# Side-chain variants of a minibinder against a DUF3848 protein

A tryptophan near the end of a helix, just ahead of a loop, is the landmark of this site on the DUF3848 domain-containing protein from Lachnospiraceae. Nothing here has been assayed; all structures and effects on binding are computed.

Target: MKEHFLDRLYGEYQAFRASVLGCPSAEIFDRCYEIDAVSNFYEILVEKAEVLSEDILGTLLQHKGILSNLYEVWLKKYDSSYSEMQQHVEEEIQKFVKE

Starting minibinder, 81 residues: SRLYARARFHALSLLGGAQWWARESKNPGNRAELERAAEAAQRVLRILSEVPEEEIDLEEVLARLGRYFKKIILIHREDNQ

That tryptophan, target Trp74, belongs to a patch running from Tyr71 to Ser80. A second, helical patch on the target presents Phe29, Asp30, Cys32, Tyr33 and Asp36. The binder meets the site with helices 1 and 3. Each mutant is built on and compared with the baseline, the best design so far.

## G16F

Introducing G16F is predicted to leave binding about the same. Gly16, on binder helix 1, has no stable contact, while phenylalanine reaches target Phe29. The added packing brings no clear benefit, and the starting design remains the baseline.

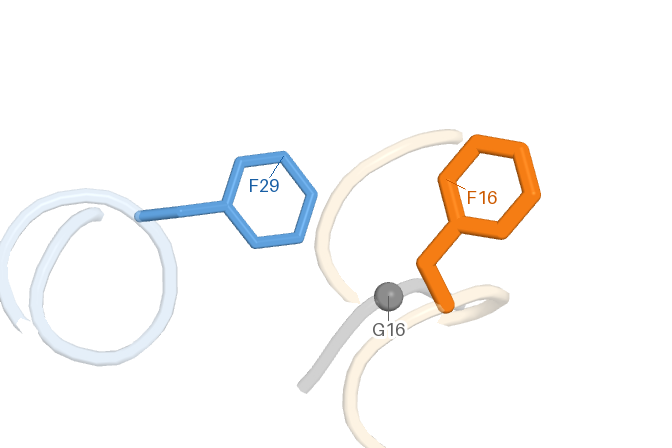
G16F beside target Phe29, with the old side chain gray, the new one orange and target residues blue. Throughout, dashed lines are the polar contacts of just the one model drawn; some don't hold up in repeat predictions, and the text doesn't count them.

## K70R

Mutation: K70R. Predicted verdict: destabilizing for binding. Lys70, on binder helix 3, lies against target Tyr33, Trp74 and Leu75 and hydrogen-bonds to the backbone of Trp74, Lys77 and Asp79. The arginine mutant cannot be placed reliably and is dropped. Charge is conserved, so the shape of lysine's compact ammonium tip probably matters.

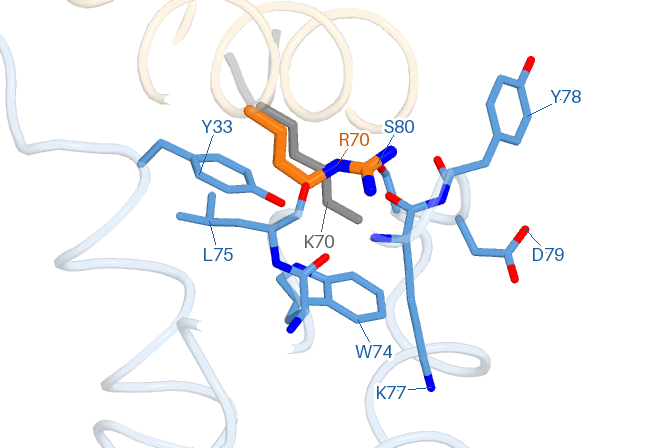
K70R overlaid on the baseline pose, with target Tyr33, Trp74, Leu75 and Lys77 through Ser80.

## W20K

If W20K is introduced, the predicted result is a large improvement in binding. Trp20, on binder helix 1, has no lasting target contact, whereas lysine forms a salt bridge with target Asp30. Binder Ser13 also gains a hydrogen bond to the backbone of target Phe29. The new charge pair plausibly helps seat the helix. W20K enters the baseline.

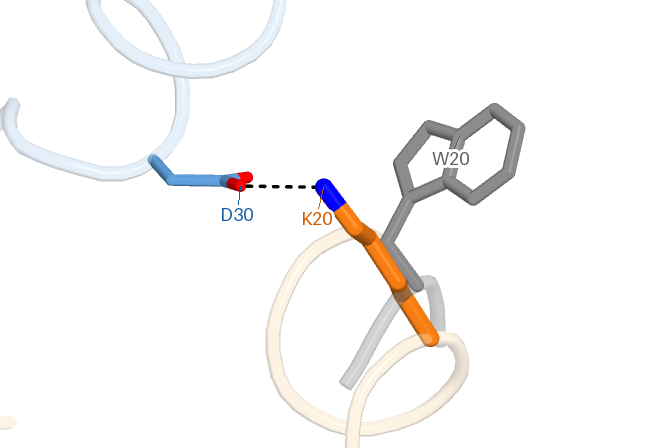
W20K beside target Asp30.

## R67A

Introducing R67A is expected to lower binding sharply. Arg67, on binder helix 3, rests against target Tyr78 and hydrogen-bonds to Ser80. Alanine offers only a backbone hydrogen bond to Ser80, which suggests that the long side chain's hold on the target loop is important. Arg67 stays.

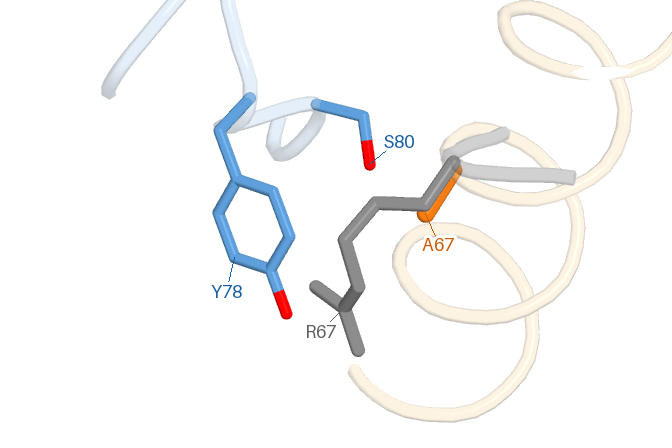
R67A with target Tyr78 and Ser80.

## F9V+L74N

Mutations: F9V+L74N. Computed verdict: destabilizing for binding. On binder helix 1, Phe9 covers target Phe29 and Cys32, contacts that the shorter valine loses. On helix 3, Leu74 packs against target Leu75, while asparagine hydrogen-bonds to its backbone instead. Both mutations give up nonpolar contact, so either could be responsible. Neither is kept.

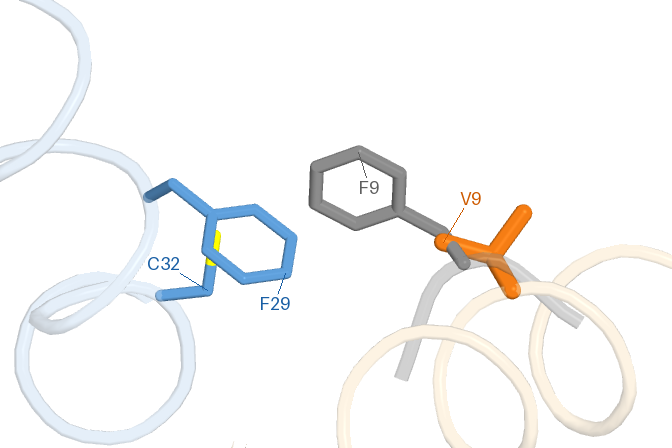
F9V with target Phe29 and Cys32.

## G16F on the W20K baseline

If G16F is introduced now, the prediction is improved binding. As before, binder position 16 goes from no stable contact to packing against target Phe29, so the contacts alone do not explain the different outcome. Perhaps binder Lys20 holds helix 1 where the ring becomes useful. The baseline now carries G16F+W20K.

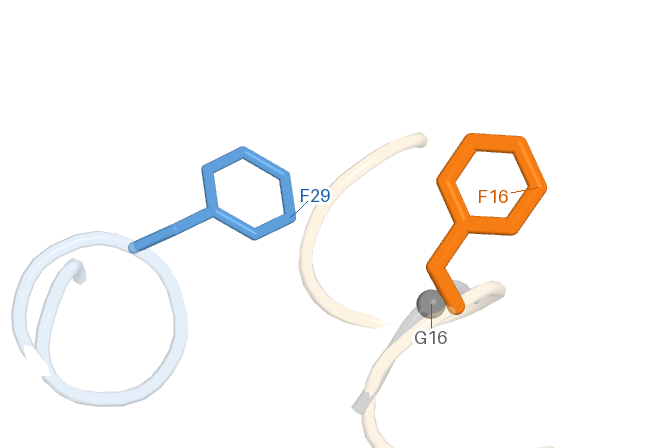
G16F next to target Phe29.

## R6E+H10A

Introducing R6E+H10A is predicted to weaken binding greatly. On binder helix 1, Arg6 forms a salt bridge with target Asp36, and His10 leans on Cys32 and Asp36. The mutant has no dependable bound arrangement and is set aside. Glutamate may repel Asp36 and alanine may leave a gap, but the effects cannot be separated.

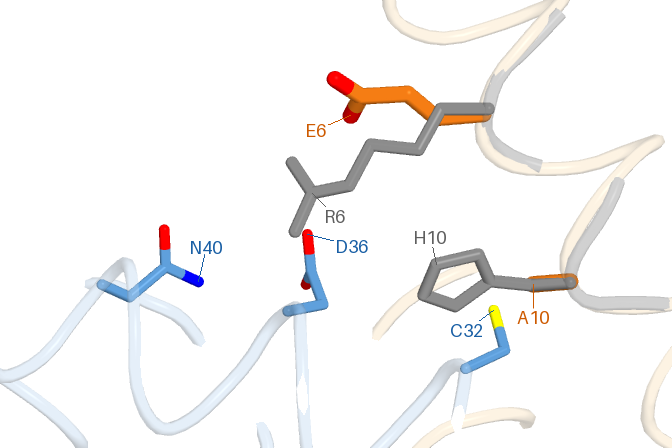
R6E+H10A overlaid on the baseline pose, with target Cys32, Asp36 and Asn40.

## I73Y

Mutation: I73Y. Predicted verdict: strongly destabilizing for binding. Ile73, on binder helix 3, links the two target patches by touching Tyr33 and Leu75. With tyrosine, the binder's placement becomes uncertain, possibly because the larger ring and its hydroxyl do not fit that space. Ile73 is retained.

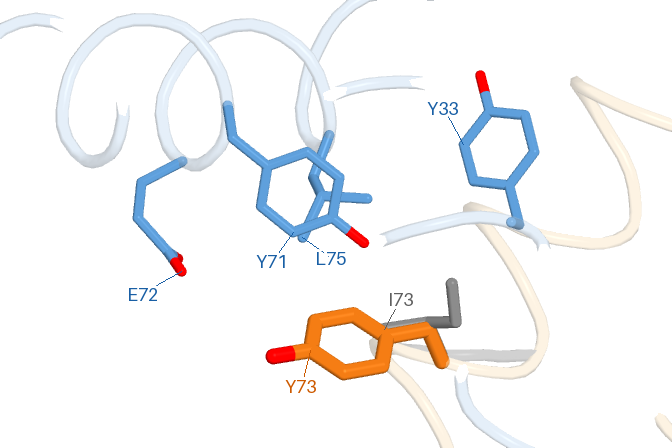
I73Y overlaid on the baseline pose, with target Tyr33, Tyr71, Glu72 and Leu75.

## K70R on the G16F+W20K baseline

If K70R is introduced here, modelled binding is severely impaired. Binder Lys70 has the same packing and backbone hydrogen bonds around target Trp74, and arginine again yields no trustworthy complex. The gains on helix 1 apparently cannot offset a broad, flat guanidinium group at this spot. The baseline stands.

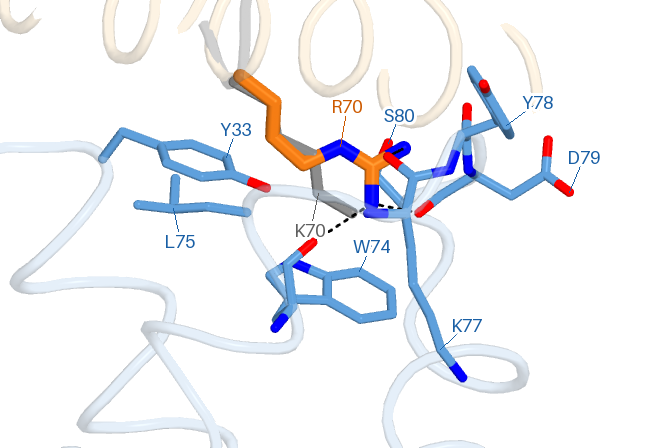
K70R among target Tyr33, Trp74, Leu75 and Lys77 through Ser80.

## S13Q+A63S

Introducing S13Q+A63S is expected to lower binding. On binder helix 1, Gln13 still touches target Phe29 but lacks serine's hydrogen bond to that backbone and its contact with Cys32. On helix 3, Ser63 stays against target Ser81 but loses the bond from alanine's backbone to Ser80.

Binder Lys70 gains packing and a hydrogen bond with target Ser80, while binder Phe9 leaves target Phe29 and binder His10 leaves target Cys32 and Asp36. Such scattered changes suggest that added bulk at one or both positions shifts the binder. The pair is discarded.

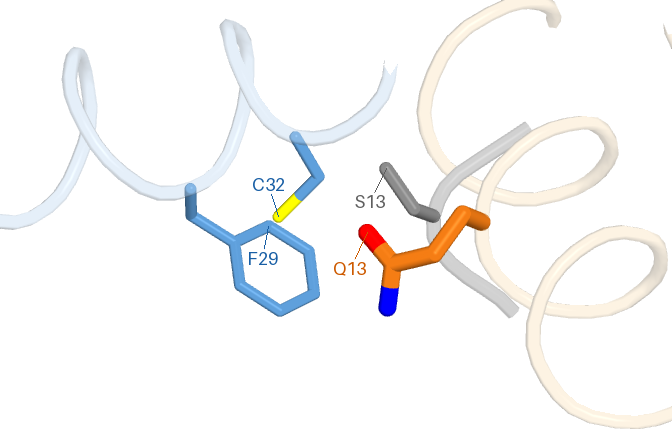
S13Q with target Phe29 and Cys32.

## F9H+A63L

Mutations: F9H+A63L. Computed verdict: strongly destabilizing for binding. The more polar histidine only grazes target Phe29 and Cys32, where binder Phe9 packs. Leucine scarcely meets target Ser80 and Ser81, which binder Ala63 engages through a backbone hydrogen bond and packing, respectively. Binder Ser13 and Arg67 also lose their hydrogen bonds to the target. Both helices seem to loosen, though neither mutation can be singled out. The baseline is unchanged.

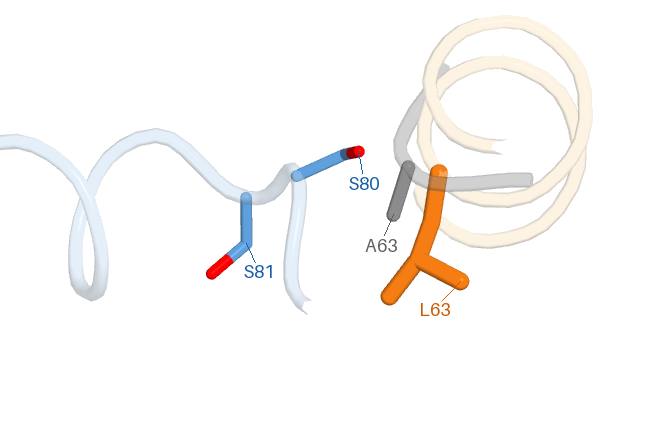
A63L with target Ser80 and Ser81.

## R64K

If R64K is introduced, the prediction is impaired binding. Arg64, on binder helix 3, merely brushes target Ser80, and lysine makes no persistent contact. So small a difference does not explain the result. Arg64 stays.

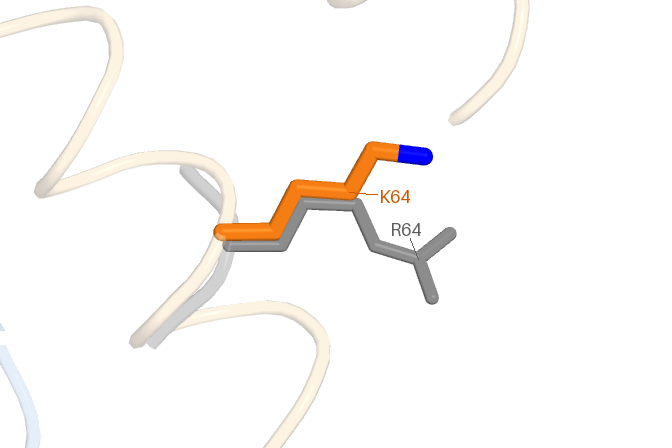
R64K, with no target residue near enough to draw.

## G66N

Introducing G66N is predicted to reduce binding substantially. Gly66, on binder helix 3, sits just within reach of target Tyr33 and Ser80. Asparagine presses against Tyr33, but binder His10 loses contact with target Cys32, and binder Ser13 and Ala63 lose their hydrogen bonds to target Phe29 and Ser80. The side chain probably acts as a wedge where glycine allows close approach. It is not kept.

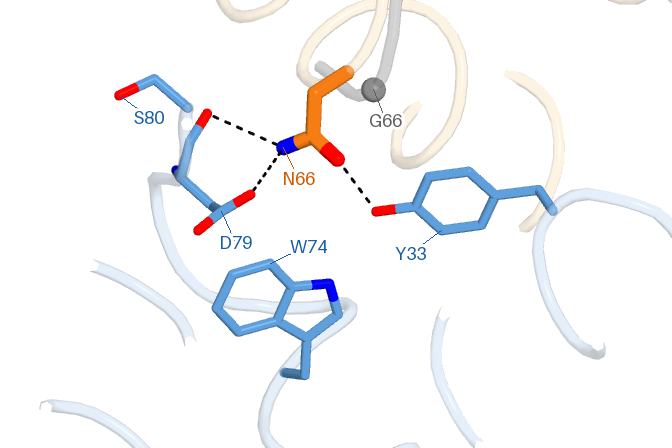
G66N with target Tyr33, Trp74, Asp79 and Ser80.

## K70H

Mutation: K70H. Predicted verdict: strongly destabilizing for binding. Binder Lys70 reaches the backbone of target Trp74, Lys77 and Asp79, while the histidine mutant has no reliable placement. Histidine is shorter and mostly neutral. Taken with arginine, this suggests that the position needs lysine's combination of reach, charge and small tip. Lys70 remains.

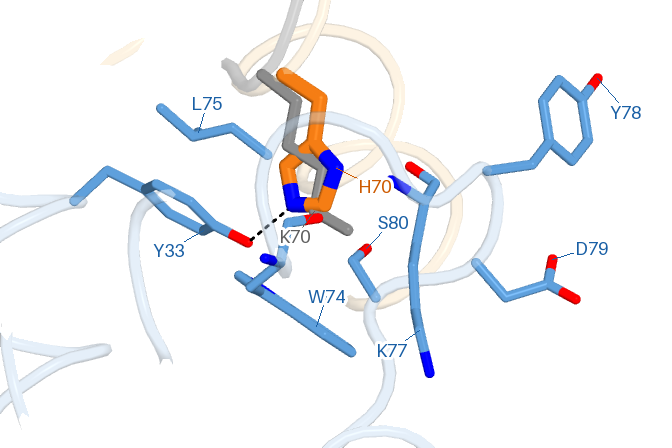
K70H among target Tyr33, Trp74, Leu75 and Lys77 through Ser80.

## R6K+G17V

If R6K+G17V is introduced, computed binding improves. On binder helix 1, Lys6 only skims target Asp36, giving up arginine's salt bridge, while Val17 packs against target Phe29 where glycine has no stable contact. Binder Lys20 gains packing with target Asp30, as does binder Phe69 with target Cys32. Binder Phe9 and His10 let go of Cys32, and Ser13 loses its hydrogen bond to the target backbone.

Extra nonpolar cover on Phe29 may outweigh these losses, but neither mutation is tested alone. Both enter the baseline.

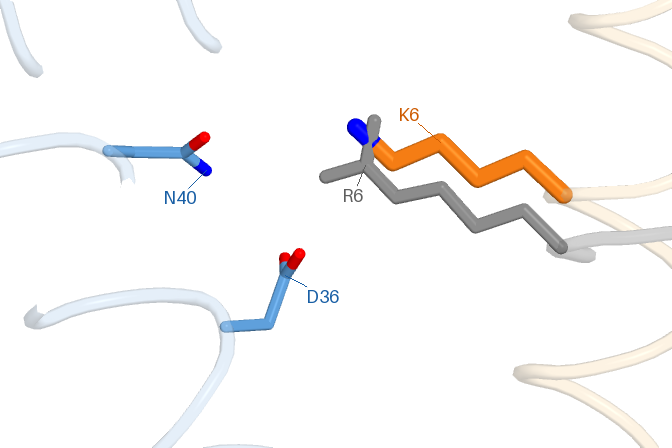
R6K with target Asp36 and Asn40.

## S13F+A63L

Introducing S13F+A63L is expected to lower binding greatly. Binder Ser13 touches target Phe29, and phenylalanine adds contact with Cys32. Binder Leu63 keeps alanine's backbone hydrogen bond to target Ser80. These contacts do not account for the loss, although crowding at either formerly small position is plausible. The pair is dropped.

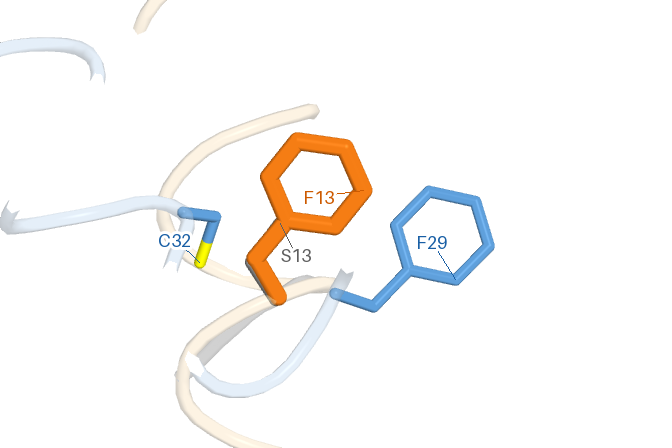
S13F with target Phe29 and Cys32.

## R6K+G16F+G17V+W20K

The best design overall carries R6K+G16F+G17V+W20K. Its predicted binding is far better than that of the start, and its interface is modelled with confidence.

Final sequence: SRLYAKARFHALSLLFVAQKWARESKNPGNRAELERAAEAAQRVLRILSEVPEEEIDLEEVLARLGRYFKKIILIHREDNQ

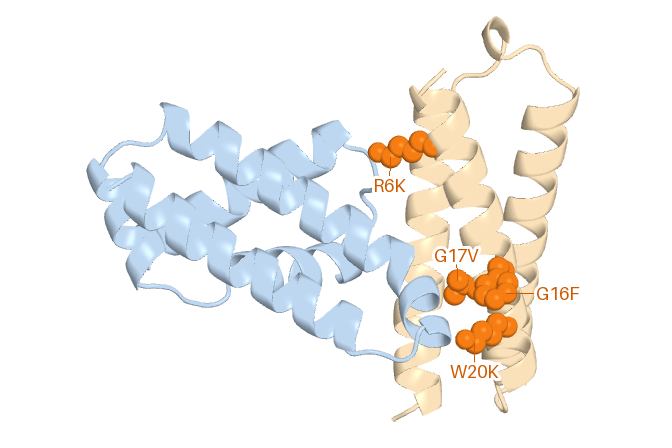
The final complex, with the target pale blue, the binder pale orange and the side chains of R6K+G16F+G17V+W20K as orange spheres.

## What this target wants from a binder

On binder helix 3, the predictions favor lysine at position 70, bonding to the target backbone where helix turns to loop. They also favor isoleucine at 73 against target Tyr33 and Leu75, and a long arginine at 67 along target Tyr78. Binder Phe69 and Leu74 extend the packing and Arg77 pairs with target Glu72, though none of these is varied alone.

On helix 1, they favor a lysine at 20 opposite target Asp30, and nonpolar cover for target Phe29 from binder Phe9, Phe16 and Val17. Of that cluster, only Phe16 is tested by itself, and its benefit appears once Lys20 is present. Binder His10 and Trp21 add packing against target Asp36 and Asp30, respectively.

The predictions disfavor arginine or histidine at binder position 70, tyrosine at 73, alanine at 67, asparagine in place of Gly66 and, for unclear reasons, lysine at 64. More tentatively, since the evidence comes from paired mutations, they favor keeping positions 13 and 63 small, 9 and 74 large and nonpolar, 10 a histidine, and 6 positive rather than acidic.